The target is methyltransferase-like protein 27-like from Astacidea, possibly a single domain of it.

Target sequence: MFTDTYDVVVVSGAMCEGHVPVRGIDDMVRVTKPGGLVVISMRLEFLETVEEYRNRLEPHMNQLEQKGVWHKVARTVVPGYYCGKEGVVFSYRVV

Starting nanobody, numbered sequentially along the chain: QVQLQESGGGLVQAGGSLRLSCAASGNFSSDSVVGWYRQAPGKEREFVAAIFGDDSTYYADSVKGRFTISRDNAKNTVYLQMNSLKPEDTAVYYCASDKLKYWGQGTQVTVSS

Structure prediction before any mutation:
Amino acid sequence: MFTDTYDVVVVSGAMCEGHVPVRGIDDMVRVTKPGGLVVISMRLEFLETVEEYRNRLEPHMNQLEQKGVWHKVARTVVPGYYCGKEGVVFSYRVV
Amino acid sequence: QVQLQESGGGLVQAGGSLRLSCAASGNFSSDSVVGWYRQAPGKEREFVAAIFGDDSTYYADSVKGRFTISRDNAKNTVYLQMNSLKPEDTAVYYCASDKLKYWGQGTQVTVSS
């Protein structure tokens, strides 16, 4: 079990149905050093179409920011992410 | 092995200003992330401001434009300048580092109307 280990944690393609749950964000923060970066990329539509994420993933990210656990650096919508569908890239800095 | 000590709290009238200090000692680095947090009676602790090793800063929406976090590396001290204080700012203020591992004992800020 790693804690405060990495300067950068990148999660790409693992935020989809049946894969990383919302609570996996807590593990991403746990393994990232203070001042480190967490980068998450996923299909934009999954924020609404995947039940695990709908009304849960972004609210959890926002709650952690309100508690001062991490700080949003960027939320970027990217065209052509997967099969002509849009993606979203989240970048957060751990406090 | 980090010790944090807040100071500078007190009683102030609404519209007034205070400057809080967070003195760090022990195995503390100038590139450490330090945050200020506050807890009002009967409420959960909330984030106020943070300063990162590269001196970038982040503020809660409720204090943005009124509070300023800064650092004096020569003194291993992080400051919170609080201007235009409101009764809603009344709380015990804490500084913390290392992902909330180390905390100071807190300093009381009371803003009277």

Every structure and binding outcome here comes from computation rather than experiment.

## Candidate 1: Phe52→Asn + Ser56→Leu

Following Phe52→Asn + Ser56→Leu, the binder is predicted to bind far less tightly than the starting design, which remains the current lead. In CDR2, Phe52 lies against the target's Gly35, Arg93 and Val95, while Ser56 hydrogen-bonds to Arg93. The variant cannot be placed reliably, and losing either the ring or the hydroxyl could be responsible.

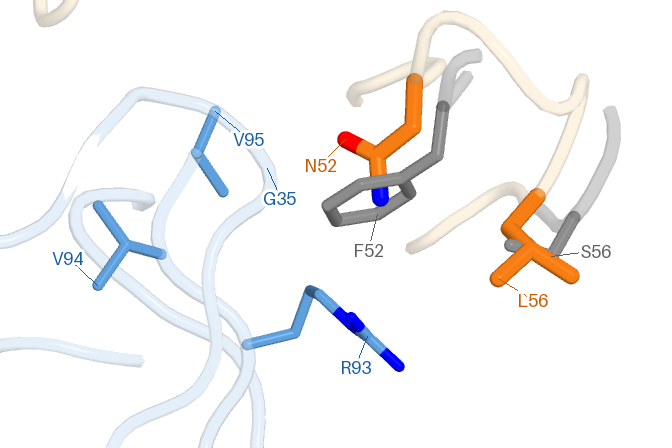
Phe52→Asn + Ser56→Leu near Gly35, Arg93 and Val95, with old side chains gray, new ones orange and target residues blue. Each close-up shows one of several predicted models, with close polar atoms joined by dashes; the text counts only contacts that most of the models share.

## Candidate 2: Leu100→Arg

Leu100→Arg is predicted to outperform the current lead, and is carried forward. Leucine at this CDR3 position makes no lasting contact. Arginine hydrogen-bonds to the target backbone at Gly68 and Val95 and rests against Val69. Its long reach and guanidinium group, a good donor to backbone oxygens, probably explain the gain.

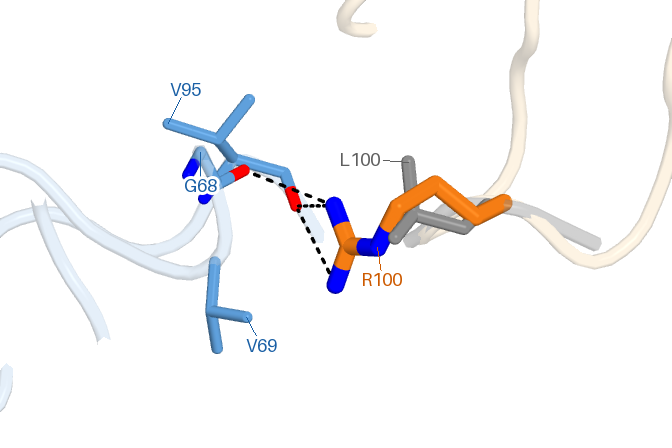
Leu100→Arg beside the target's Gly68, Val69 and Val95.

## Candidate 3: Phe52→Tyr

Introducing Phe52→Tyr leaves predicted affinity about the same, so it is not kept. The ring still meets the target's Gly35 and Arg93, and now touches and hydrogen-bonds to His71, but leaves Val95. The gain and loss may cancel.

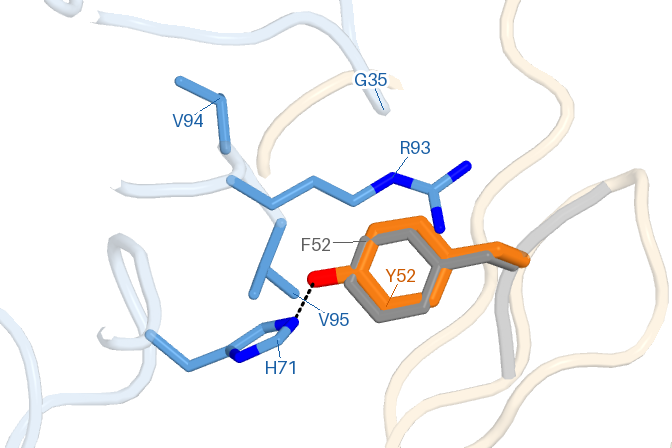
Phe52→Tyr among the target's Gly35, His71, Arg93 and Val95.

## Candidate 4: Arg100→Lys

When Arg100→Lys is introduced into the current lead, predicted binding weakens, and arginine stays. Lysine only grazes the target's Lys67 and Val69, without arginine's backbone hydrogen bonds. The binder's Tyr58 also loses its hydrogen bond to the target's Glu65. Positive charge alone appears insufficient at position 100.

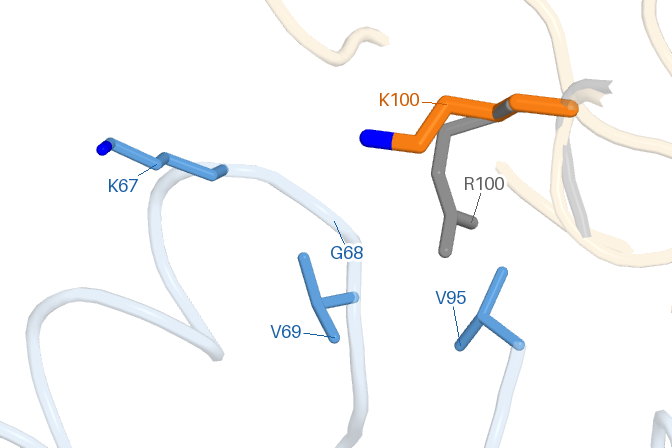
Arg100→Lys near the target's Lys67, Gly68, Val69 and Val95.

## Candidate 5: Val33→Met + Lys99→Arg

Binding is modelled for Val33→Met + Lys99→Arg, which hurts it greatly and is discarded. Val33, in CDR1, sits against the target's Pro34 and Val95. Lys99, in CDR3, forms a salt bridge with the target's Asp4 and hydrogen-bonds to the backbone of Val29, Arg30 and Thr32. No dependable pose emerges. Arginine may be too broad for a site that suits lysine's compact tip, but the longer methionine could also be at fault.

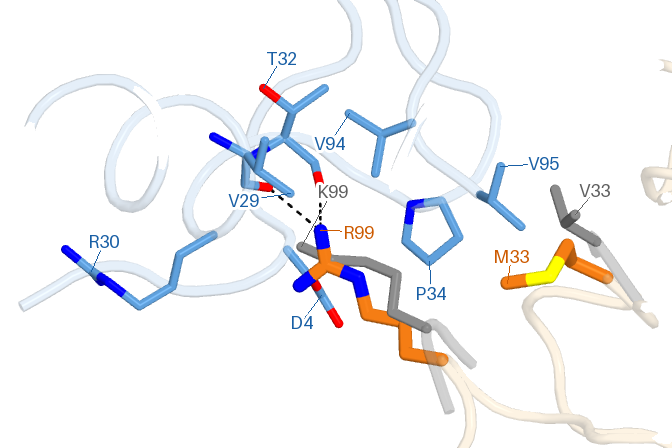
Val33→Met + Lys99→Arg around the target's Asp4, Val29, Arg30, Thr32, Pro34 and Val95.

## Candidate 6: Phe52→Gln + Lys99→Met + Arg100→Asp

Following Phe52→Gln + Lys99→Met + Arg100→Asp, the binder is expected to bind far less tightly, and the current lead stands. Its position on the target becomes uncertain. The edits remove the CDR2 ring, the charge that pairs with the target's Asp4 and the donor to its Gly68 and Val95. Their effects cannot be separated.

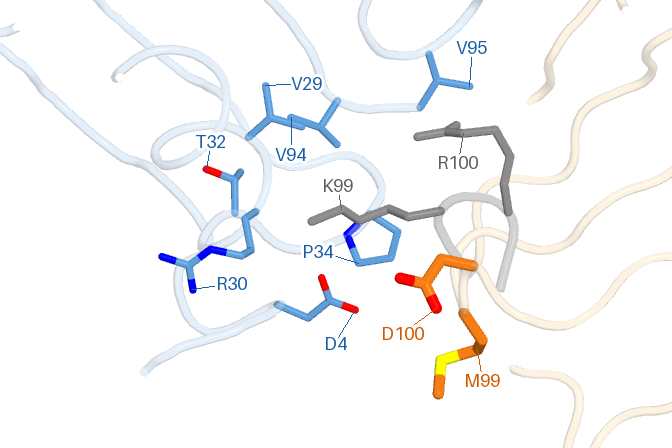
Lys99→Met + Arg100→Asp, laid onto the earlier design's pose, near the target's Asp4, Pro34 and Val95.

## Candidate 7: Val33→Ala + Asp54→Lys

Val33→Ala + Asp54→Lys is predicted to underperform the current lead by a wide margin, and is dropped. Alanine only brushes the target's Pro34, Gly35 and Val95. In CDR2, Asp54's salt bridge with the target's Arg93 gives way to a lysine with no stable partner. The binder's Ser56 also releases Arg93, and its Tyr58 leaves Glu65. Charge repulsion and reduced nonpolar contact are both plausible causes.

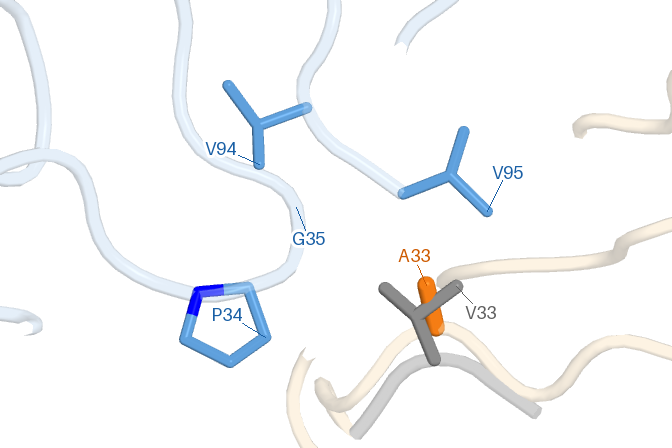
Val33→Ala beside the target's Pro34, Gly35 and Val95.

## Candidate 8: Ser56→Tyr

Introducing Ser56→Tyr sharply decreases predicted affinity, so serine stays. Tyrosine merely skims the target's Arg93, where serine makes a hydrogen bond. The binder's Asp54 loses its salt bridge to Arg93 too, and Tyr58 loses contact with the target's Glu65. A bulky ring here seems to disturb neighboring CDR2 contacts as well as its own.

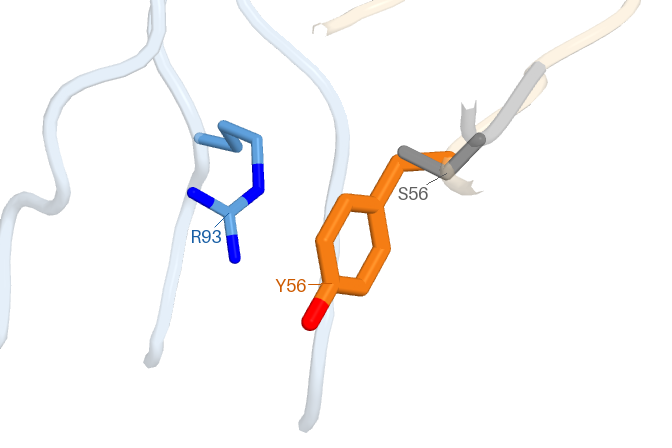
Ser56→Tyr beside the target's Arg93.

## Candidate 9: Val33→Gln + Ser56→Thr

When Val33→Gln + Ser56→Thr is introduced, modelled binding weakens, and neither edit is kept. Glutamine retains the target's Pro34 but not Val95, and threonine fails to reproduce serine's hydrogen bond to Arg93. The framework gains contacts, Tyr37 with the target's Gly68 and Phe47 through a backbone hydrogen bond with Gln66, but these apparently do not compensate.

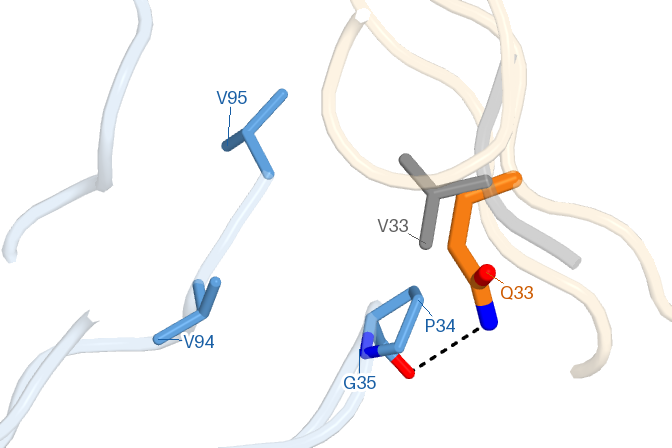
Val33→Gln near the target's Pro34, Gly35 and Val95.

## Candidate 10: Ala50→Val + Tyr58→His

Binding is computed for Ala50→Val + Tyr58→His, which helps it and becomes the current lead. Both positions lie in CDR2. Valine settles against the target's Val95, which alanine scarcely reaches, plausibly burying more nonpolar surface. Histidine keeps tyrosine's contact with the target's His71 and hydrogen-bonds to it instead of Glu65. The binder's Lys99 loses its packing against Val29. Neither edit can take sole credit.

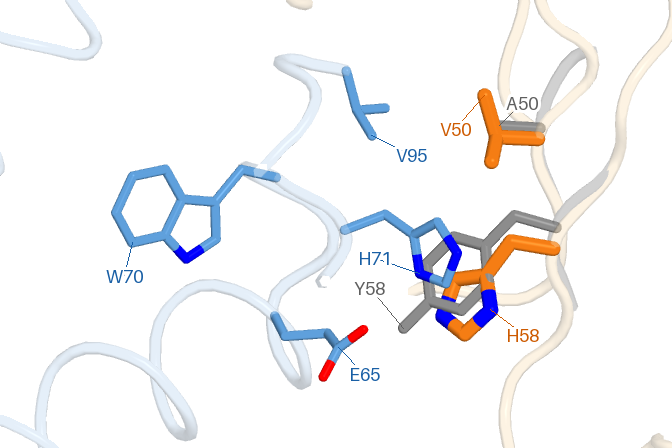
Ala50→Val + Tyr58→His near the target's Glu65, His71 and Val95.

## Candidate 11: Phe52→Tyr

Following Phe52→Tyr, the binder is predicted to bind about as tightly as the current lead, which is retained. This time tyrosine keeps all of phenylalanine's contacts and adds a hydrogen bond to the target's His71. The binder's His58 loses its own bond to that residue, so one partner may simply replace another.

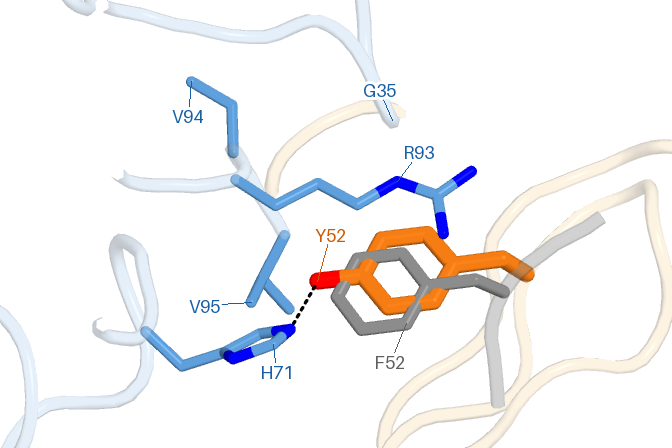
Phe52→Tyr with the target's Gly35, His71, Arg93 and Val95.

## Candidate 12: Ser56→Asp

Ser56→Asp is predicted to roughly match the current lead, and is not adopted. A salt bridge replaces the hydrogen bond to the target's Arg93. Because the binder's Asp54 already pairs with that arginine, further negative charge may add little.

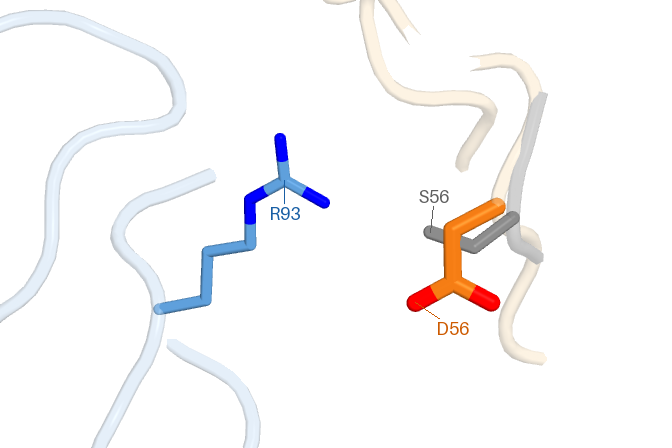
Ser56→Asp next to the target's Arg93.

## Candidate 13: Phe52→Tyr + His58→Gly + Lys101→Arg

Introducing Phe52→Tyr + His58→Gly + Lys101→Arg increases predicted affinity, and all three are carried forward. Tyrosine stays against the target's Gly35 and Arg93, leaves Val95 and hydrogen-bonds to Arg93's backbone. Glycine gives up nearly all contact with the target's His71, and neither residue at CDR3 position 101 engages the target steadily.

The binder's Phe47 gains a backbone hydrogen bond with the target's Gln66, although its Asp98 now approaches the like-charged Asp4. Tyrosine alone was neutral earlier, so perhaps clearing position 58 lets the binder seat differently, but no edit is isolated here.

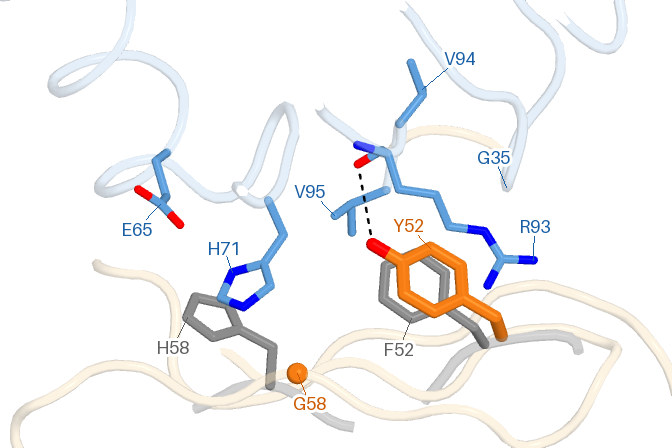
Phe52→Tyr + His58→Gly near the target's Gly35, His71, Arg93 and Val95.

## Candidate 14: Val50→Tyr + Arg101→Tyr

When Val50→Tyr + Arg101→Tyr is introduced, predicted binding is greatly weakened, and the current lead holds. Tyr50 still meets the target's Val95, and position 101 remains unengaged. However, the binder's Tyr37 loses both its packing and its hydrogen bond with Gly68, while Phe47 trades its bond to Gln66 for contact with Lys67. The larger ring at 50 may shift the framework, though the edit at 101 cannot be excluded.

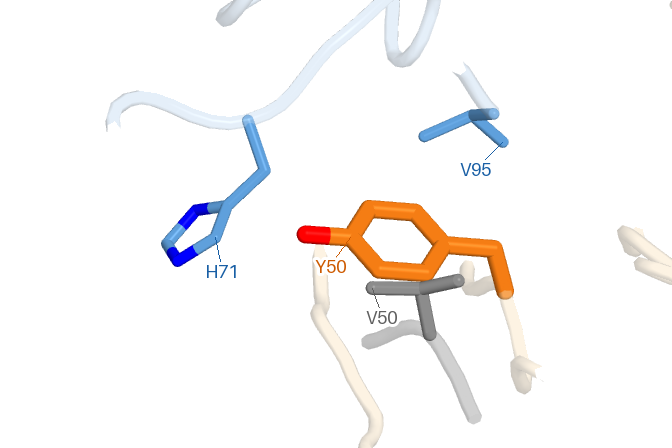
Val50→Tyr beside the target's His71 and Val95.

## Candidate 15: Tyr52→Asp + Arg100→Ser

Binding is modelled for Tyr52→Asp + Arg100→Ser, which hurts it severely and is set aside. No trustworthy pose is found. Aspartate could in principle pair with the target's Arg93, but lacks a ring to cover Gly35. Serine is probably too short to replace arginine's bonds to the target backbone. Either loss might suffice.

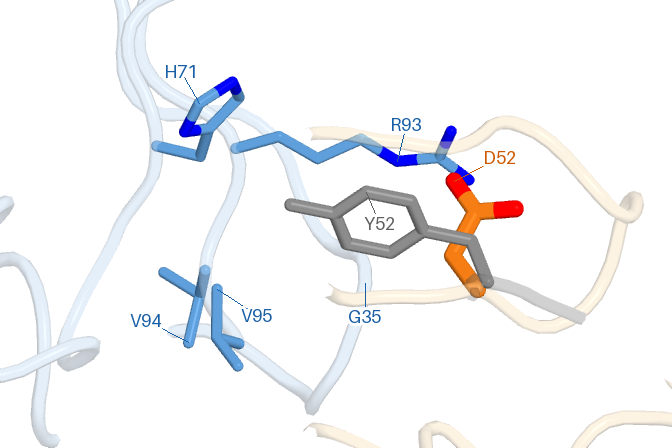
Tyr52→Asp, laid onto the earlier design's pose, near the target's Gly35, His71 and Arg93.

## Candidate 16: Tyr52→Trp + Gly58→Leu + Tyr59→Phe

Following Tyr52→Trp + Gly58→Leu + Tyr59→Phe, the binder is expected to bind far less tightly, so the edits are rejected. Tryptophan leaves the target's Gly35, lies against His71 and Arg93, and hydrogen-bonds to the backbone of Val94 instead of Arg93. Leucine also meets His71, while position 59 loses its faint touch there. The binder's Tyr37 stops nestling against Gly68, and Phe47 loses its bond to Gln66. Added CDR2 bulk may again be displacing the framework.

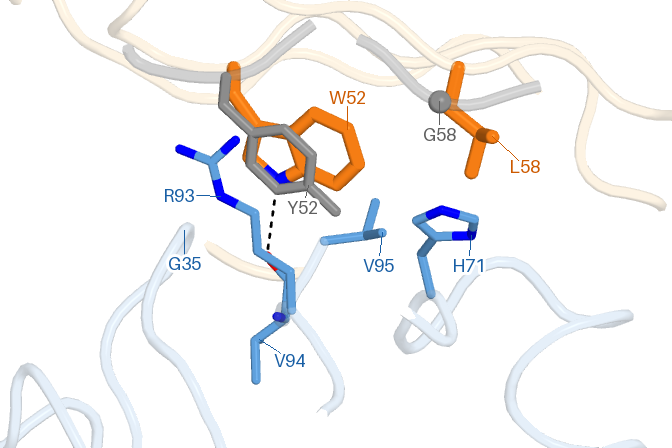
Tyr52→Trp + Gly58→Leu around the target's Gly35, His71, Arg93 and Val94.

## The final design

Candidate 13 is the best overall, with a confidently modelled interface and far stronger predicted binding than the start. It carries Ala50→Val + Phe52→Tyr + Tyr58→Gly + Leu100→Arg + Lys101→Arg.

Final sequence: QVQLQESGGGLVQAGGSLRLSCAASGNFSSDSVVGWYRQAPGKEREFVAVIYGDDSTGYADSVKGRFTISRDNAKNTVYLQMNSLKPEDTAVYYCASDKRRYWGQGTQVTVSS

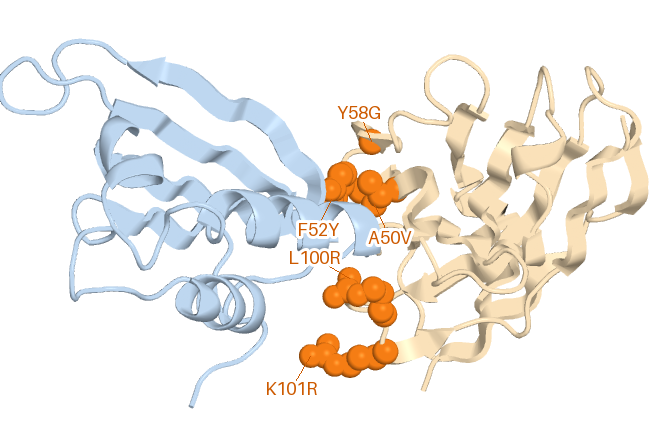
The final complex, with the target pale blue, the binder pale orange and side chains that differ from the start as orange spheres.

## What this target wants

In CDR3, the predictions favor donors that reach the target's backbone. Arg100 bonds to Gly68 and Val95, and lysine does not substitute for it. Lys99 pairs with the target's Asp4 and bonds to Val29, Arg30 and Thr32, though it was only ever changed alongside other positions.

Around the target's Arg93, they favor phenylalanine or tyrosine at binder position 52, aspartate at 54, and serine or aspartate at 56. Compact nonpolar valines at binder positions 33 and 50 suit the Pro34 and Val95 patch. Position 58 can do without a side chain, while framework Tyr37 and Phe47 hold the target's Gln66 to Gly68 stretch.

The clearest thing to avoid is a bulky ring at 56. On the weaker evidence of combined edits, the predictions also disfavor losing the ring at 52, reversing the charge at 54, replacing Val33 or Lys99, and enlarging CDR2 residues at the expense of framework contacts.